The target is 4-hydroxybenzoyl-CoA thioesterase from Actinomycetota.

Target sequence: MSYVHTLRVRYGECDMQRVVFNANYFAYCDDAVDTWTRFALADELKKAGTTTDLHAVGFDFMLKTTQLTWHSPVKFGDTLDMKCEVSRWGNSSFDVAINGVVNGDSRFDAVITYVSVDPVTQRPAPIPTIVKEALSQ

Starting nanobody, numbered sequentially along its chain: QVQLVESGGGLVQAEGSLRLSCLVSGDYDDNNNMGWYRQAPGKQREFVARIFGDGSIKYADSVRGRFTISKDNSKKTLYLQMGSLQPEDTAVYYCRLLAYGSYWGQGTQVTVSS

Predicted starting complex, target first:
């Protein structure tokens, strides 16, 4: 089963029409991927003495491109489920597909392209095998 | 726009073999997540196998060792070689490509008689 990140839409995330303001979808997706990567790598992070620091396992990543298609609005008070799955492995890049669902209805689809970077140099680097294994579950 | 068309389904005796094909057309990345799912009558659609362009492959436990997923990028075709088929493998099989959301084929029926 794909990783599912769940949140409840709060008042401050919505615009005047009581729907989520477009910029906050990017924040939702970022939170989902950040949480997913740390969940998926939890064992390796623990061996390295941390719960959050991806640098400790030789990994970091930077957002390159986000594409998002809205199907219908997410609204104040909704419980939003974001299904996360890797849609493409490149050499030093990868895509995460996110499907946002409320009450079984698809509300948006996003694809985020990330670049794997060396934590020290911050230059593109091949995706570590442990990361590919963790996110392909 | 991406389109997927499955073929190769049919009726086969238990312990038999079938090869499913999925012709993919449109603009997509060869490295995208592609796979096979199946849906038996009265059941939810379930994962069968997945392949990426870098050679990463995963199988459902129920088919490991019996099914082989592969692809031929020059023919834009995804394959599922199914061996040692059993009646419980009877289902509609769907090809999937994951990119901006999921693209699905129409499905192909596989029926395994005892």
């Amino acid at each position: 089963m794909s990783y599912v990140h769940t949140l409840r839409v709060r008042y401050g995330e919505c615009d005047m029409q009581r729907v989520v303001f477009n910029a906050n979808y990017f924040a939702y997706c970022d939170d989902a991927v950040d949480t997913w990567t740390r969940f998926a790598l939890a064992d390796e992070l623990k061996k390295a003495g941390t719960t959050t620091d991806l640098h400790a396992v030789g990994f970091d990543f930077m957002l390159k491109t986000t594409q998002l298609t809205w199907h219908s609005p997410v609204k104040f008070g909704d419980t939003l489920d974001m299904k996360c799955e890797v849609s493409r492995w490149g050499n030093s890049s990868f895509d995460v597909a996110i499907n946002g669902v409320v009450n079984g209805d698809s509300r948006f689809d996003a694809v985020i392209t990330y670049v794997s970077v060396d934590p020290v140099t911050q230059r593109p680097a091949p995706i570590p095998t442990i990361v590919k294994e963790a996110l392909s579950q | 726009q991406v389109q997927l068309v499955e073929s190769g389904g049919g009726l086969v005796q238990a312990e038999g073999s079938l090869r499913l094909s999925c012709l993919v057309s449109g603009d997509y990345d060869d490295n995208n997540n592609m796979g096979w799912y199946r849906q038996a009558p009265g059941k939810q659609r379930e994962f069968v196998a997945r392949i990426f362009g870098d050679g990463s492959i995963k199988y459902a436990d129920s088919v490991r060792g019996r099914f082989t997923i592969s692809k031929d990028n020059s023919k834009k075709t995804l394959y599922l070689q199914m061996g040692s088929l059993q009646p419980e493998d009877t289902a509609v099989y769907y090809c999937r490509l994951l990119a901006y959301g999921s693209y699905w084929g129409q499905g192909t029926q596989v029926t395994v008689s005892s």

All structures and binding effects here are computed, not measured.

Would you expect Phe52Gly in the binder to destabilise the complex?

Yes, the complex is likely much less stable. Phe52, in CDR2, rests against the target's Val86 and Trp89, and with glycine the binder has no reliable placement. Removing the side chain probably leaves this hydrophobic patch uncovered. The starting nanobody remains the working design.

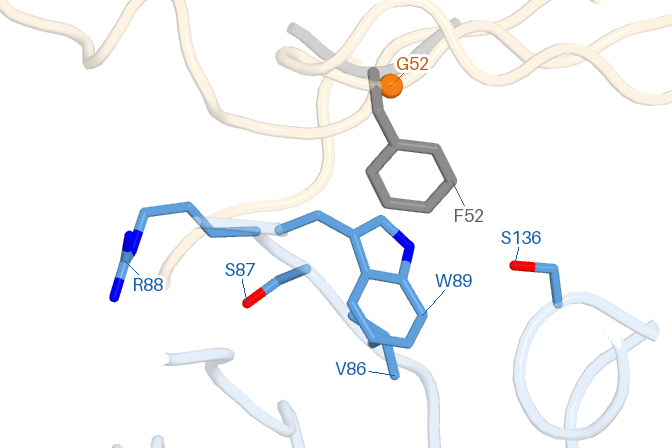
Phe52Gly, with the old side chain in gray, the new residue in orange and target residues, including Val86 and Trp89, in blue. Here and below, any dashes link polar atoms that lie close in one sampled model; some don't hold up in repeat predictions, and the text doesn't count them.

Is the Leu98Tyr + Gly101Met version a better binder than the working design?

No, it is predicted to be far poorer. In CDR3, Leu98 lies against the target's strand residues Glu85, Ser87 and Ala97, while Gly101 grazes target Asp109. Larger side chains may crowd this surface, but the variant's position is uncertain and neither mutation is tested alone.

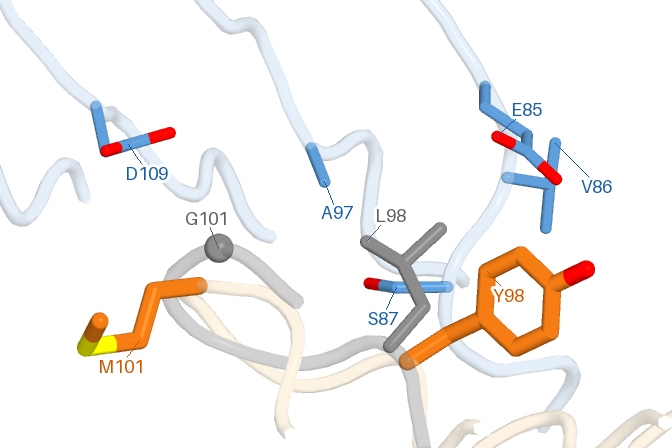
Leu98Tyr + Gly101Met, overlaid on the earlier pose, near target Glu85, Ser87, Ala97 and Asp109.

Would Arg50Phe leave the nanobody binding any differently?

Yes, much more weakly, by prediction. Arg50 in CDR2 only brushes the target's Glu85, Ser136 and Gln137, yet no convincing binding arrangement emerges with phenylalanine. These polar neighbours plausibly suit a flexible, positive side chain better than a nonpolar ring.

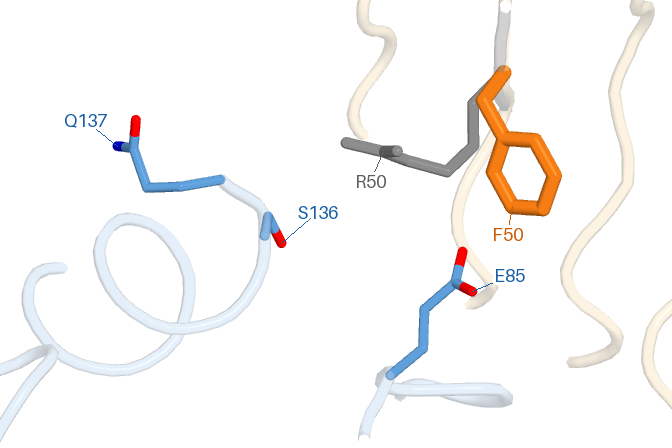
Arg50Phe, overlaid on the earlier pose, near target Glu85, Ser136 and Gln137.

Would you expect Arg50Lys + Phe52Tyr + Asp54Tyr + Ala99Leu to destabilise the complex?

Yes, it is likely destabilised. The binder's Asp54 touches target Trp89 and forms a salt bridge with Lys132, which tyrosine cannot reproduce. Ala99 in CDR3 skims target Ser87, Ala97 and Val111, where leucine may be cramped. The new contacts are uncertain, and the mutations at 50 and 52 could also contribute.

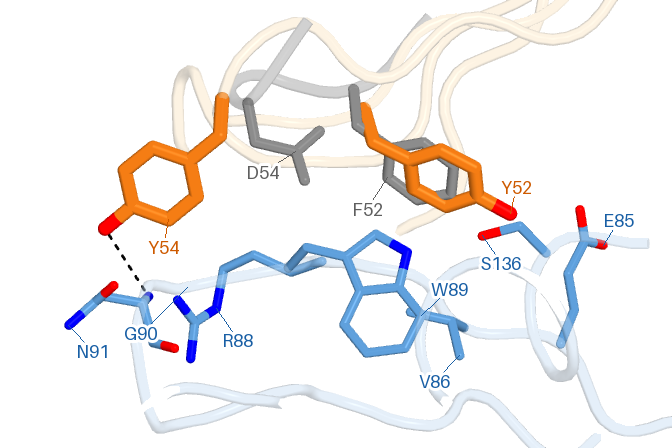
Phe52Tyr + Asp54Tyr near target Val86, Arg88, Trp89 and Ser136.

Could you check whether Asp29Glu makes a better binder?

It makes a far poorer one in the prediction. Asp29 in CDR1 lies against target Arg88 and forms a salt bridge with it. Glutamate keeps the charge, but the binder loses its well-defined position, suggesting that one extra methylene upsets the pairing or the loop's shape.

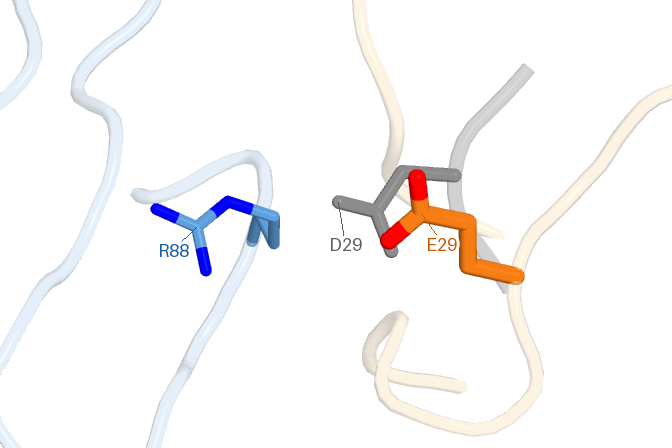
Asp29Glu beside target Arg88.

Would Ser56Leu change how the nanobody binds?

Yes, it is predicted to bind more strongly. Ser56 in CDR2 has no lasting contact, whereas leucine reaches Lys132 and Ser136 on a target helix. It probably adds buried surface, since even lysine offers a nonpolar stalk to lean on. Leu56 joins the working design.

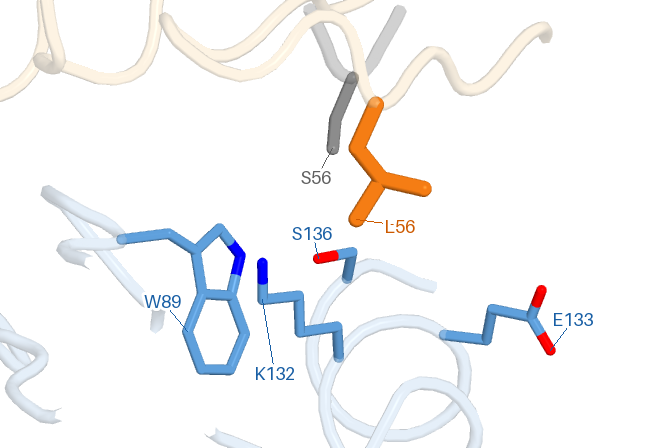
Ser56Leu near target Trp89, Lys132, Glu133 and Ser136.

Should Phe52Arg + Asp54Asn + Leu56Pro + Tyr100Ile destabilise the complex?

Yes, it is likely destabilised severely. This step removes the ring covering target Val86 and Trp89, the charge paired with Lys132 and the leucine against the helix. It also replaces CDR3's Tyr100, which spans target Gln67, Thr69, Asp109, Ala110 and Val111. With no dependable structure for the variant, these effects cannot be separated.

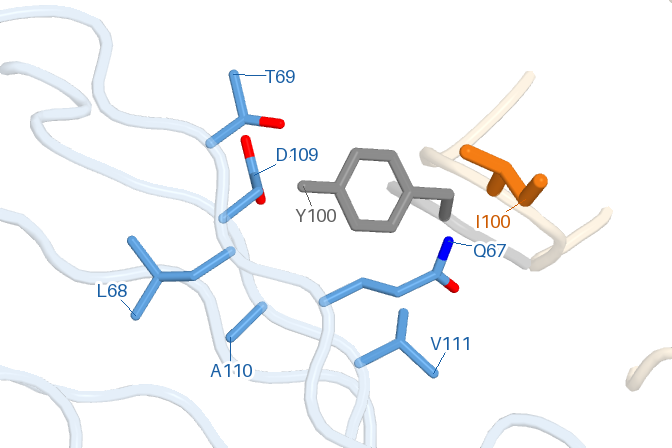
Tyr100Ile, overlaid on the earlier pose, near target Gln67, Thr69, Asp109 and Val111.

Is the Tyr100Phe version a better binder than the working design?

Yes, it is predicted to be better. Tyrosine hydrogen-bonds to the target's Thr69 side chain and the backbone of Thr69 and Asp109. Phenylalanine gives up those bonds, keeps the packing and also touches target Leu68. The hydroxyl's bonds may not repay the cost of taking it out of water. Phe100 is carried forward.

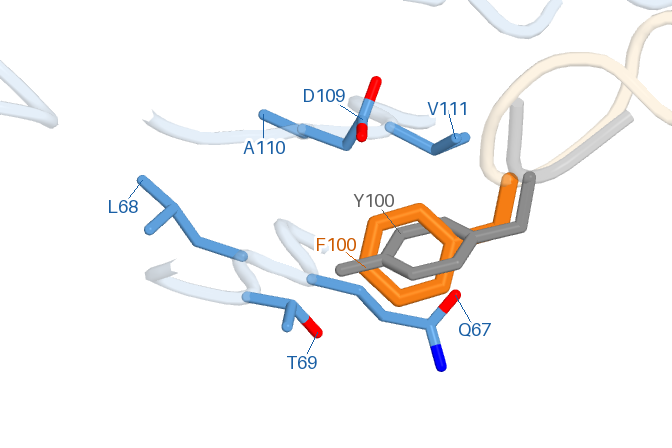
Tyr100Phe among target Gln67, Leu68, Thr69, Asp109, Ala110 and Val111.

Would Asp30Glu + Phe52Tyr + Asp54Glu + Ile57Thr make any difference to binding?

Yes, modelled binding is stronger. Tyr52 keeps target Val86 and Trp89 and adds Ser136, while Glu54 trades the Lys132 salt bridge for contact with Trp89. Binder positions 30 and 57 have no persistent contact before or after. Nearby, the binder's Arg50 gains a hydrogen bond to the backbone of target Gln137, and its Lys58 shifts from Gln137 to Ser136. CDR2 may sit better overall, though no single mutation can be credited. All four are kept.

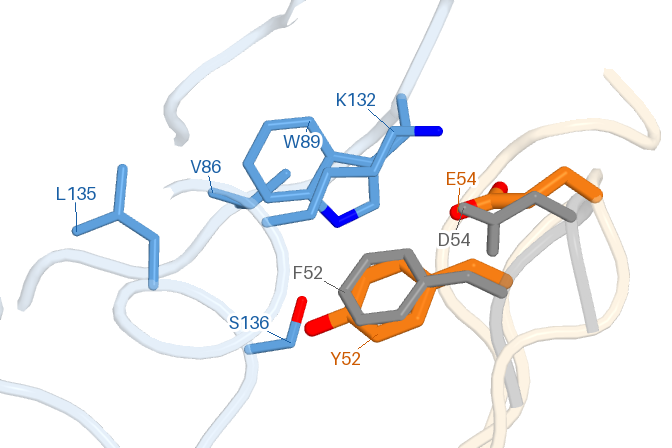
Phe52Tyr + Asp54Glu near target Val86, Trp89, Lys132 and Ser136.

Would you expect Asn31Arg + Tyr52His + Arg96Gln + Gly101Glu to destabilise the complex?

Yes, it is likely far less stable. The variant cannot be placed reliably, but charge offers a possible explanation. Asn31 touches target Arg88, which could repel an arginine; glutamine cannot keep Arg96's salt bridge to target Glu85; and Glu101 brings an acid near target Asp109. The ring at binder position 52 also shrinks.

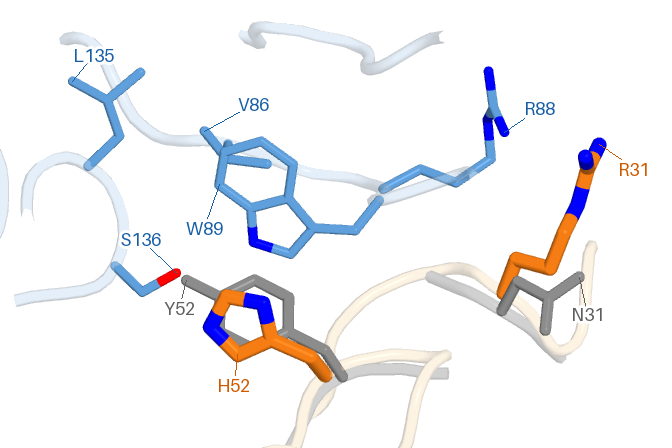
Asn31Arg + Tyr52His, overlaid on the earlier pose, near target Val86, Arg88 and Trp89.

Does Tyr52His alone give a better binder than the working design?

No, it is predicted to be poorer. Histidine still meets target Val86 and Trp89 but misses Ser136. The binder's Asn31, Glu54 and Lys58 also lose their respective contacts with target Arg88, Trp89 and Ser136, although its Asp29 gains one with Arg88. A smaller, more polar ring seems to support the surrounding interface less well.

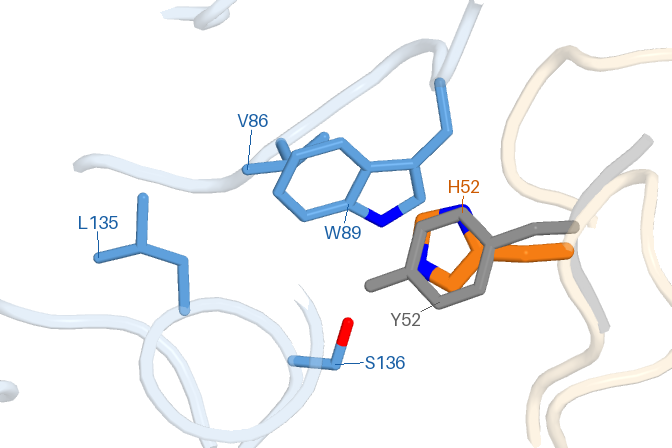
Tyr52His near target Val86, Trp89, Leu135 and Ser136.

Would Lys58Arg + Phe100Leu leave the nanobody binding any differently?

Yes, it is expected to bind more strongly. Lys58 simply rests on target Ser136, whereas arginine hydrogen-bonds to that residue's backbone. Leu100 lets go of target Leu68 and Thr69 but retains Gln67, Asp109, Ala110 and Val111. The gain could come from the new bond, leucine's fit or both, and both mutations enter the working design.

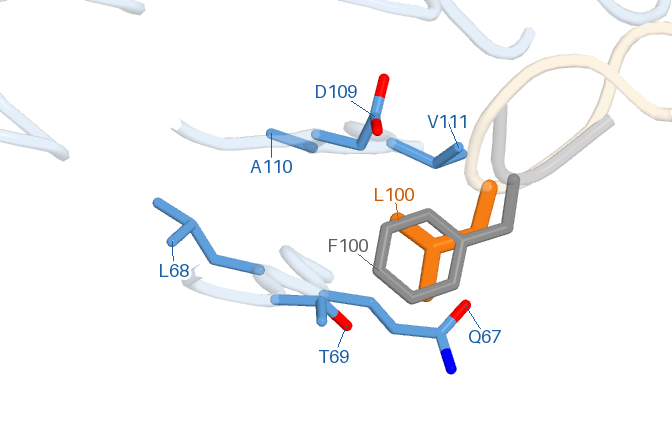
Phe100Leu near target Gln67, Asp109, Ala110 and Val111.

Should Arg50Lys + Tyr52Asp + Arg58Tyr + Gly101Ser destabilise the complex?

Yes, a large loss of stability is likely. The binder gives up both arginines that bond to the target's terminal backbone, Arg50 at Ser136 and Gln137, and Arg58 at Ser136. Aspartate at 52 also puts a charge where a ring covered target Val86 and Trp89. Either could hurt, but the new arrangement is too uncertain to tell.

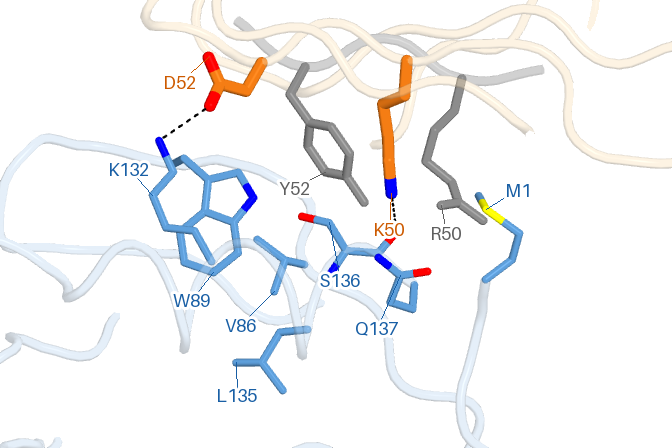
Arg50Lys + Tyr52Asp near target Val86, Trp89, Ser136 and Gln137.

Is the Asn33Ala + Tyr52Met + Glu54Asp + Leu100Tyr version a better binder?

No, it is computed to be much poorer. Asn33 in CDR1 hydrogen-bonds to target Glu85 and the Val86 backbone, and pairs main chains with Ser87. Alanine cannot make side-chain hydrogen bonds, which may loosen this hold on the strand. No trustworthy pose emerges, and the other three mutations also alter contact residues.

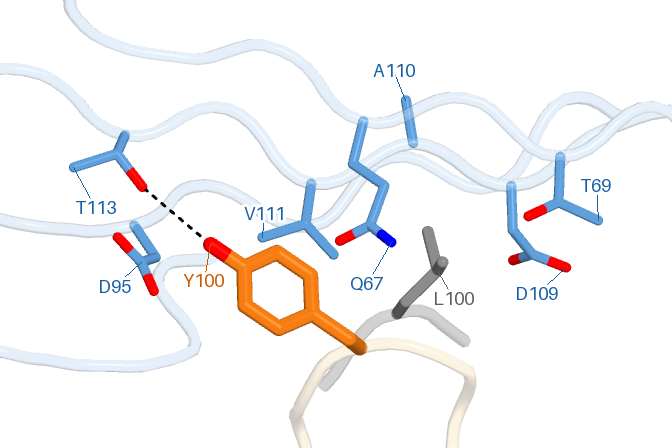
Leu100Tyr near target Gln67, Thr69, Asp109 and Val111.

Would Tyr52Phe + Glu54Asp + Arg58Lys + Leu100Tyr change how the nanobody binds?

Yes, predicted binding is far weaker. Phe52 keeps the same neighbours, Asp54 and Lys58 form salt bridges with target Lys132 and Glu133, and Tyr100 hydrogen-bonds to target Leu68, Thr69 and Asp109. However, binder positions 50 and 58 lose their bonds to the target's Ser136 backbone, and 54 leaves Trp89. Those losses may matter, but the contacts do not explain so large a drop.

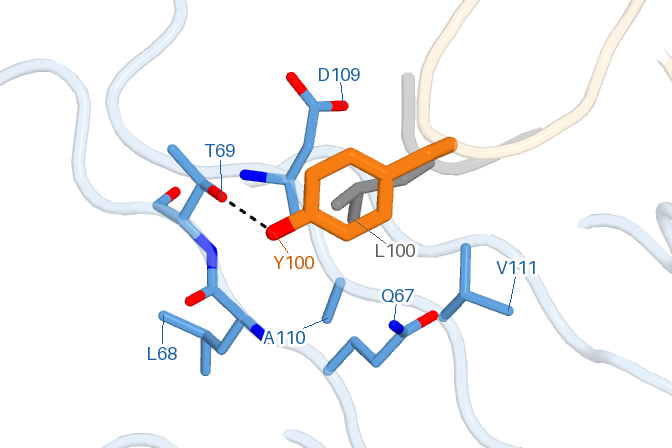
Leu100Tyr among target Gln67, Leu68, Thr69, Asp109, Ala110 and Val111.

Which design comes out best overall?

It is the one carrying Asp30Glu + Phe52Tyr + Asp54Glu + Ser56Leu + Ile57Thr + Lys58Arg + Tyr100Leu. It is predicted to bind far better than the starting nanobody, with a confidently modelled interface.

Its sequence is: QVQLVESGGGLVQAEGSLRLSCLVSGDYDENNNMGWYRQAPGKQREFVARIYGEGLTRYADSVRGRFTISKDNSKKTLYLQMGSLQPEDTAVYYCRLLALGSYWGQGTQVTVSS

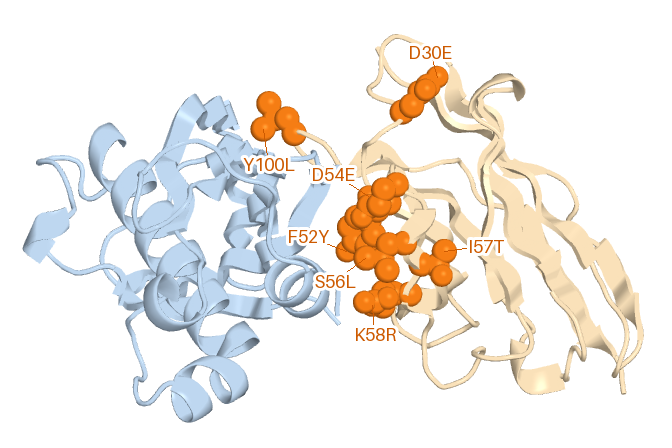
The whole final complex, with the target pale blue, the binder pale orange and side chains that differ from the start as orange spheres.

What does this target want from a binder?

Along the target strand from Glu85 to Trp89, the predictions favor keeping the binder's Asn31 against Arg88, Asn33 for hydrogen bonds, Arg96 paired with Glu85 and Leu98 for packing, although none is mutated alone. They favor a large aromatic residue at 52 over target Val86 and Trp89, with Glu54 alongside.

Near the target's final helix, they favor binder arginines at 50 and 58 that bond to backbone. Leucine is preferred to serine at 56, though it is not among the final design's main contacts. At 100, they favor nonpolar phenylalanine over tyrosine, or leucine together with Arg58.

The mutations to avoid on these predictions are glycine or histidine at 52, phenylalanine at 50 and glutamate at 29. Extra salt bridges and hydrogen bonds do not by themselves mean stronger predicted binding.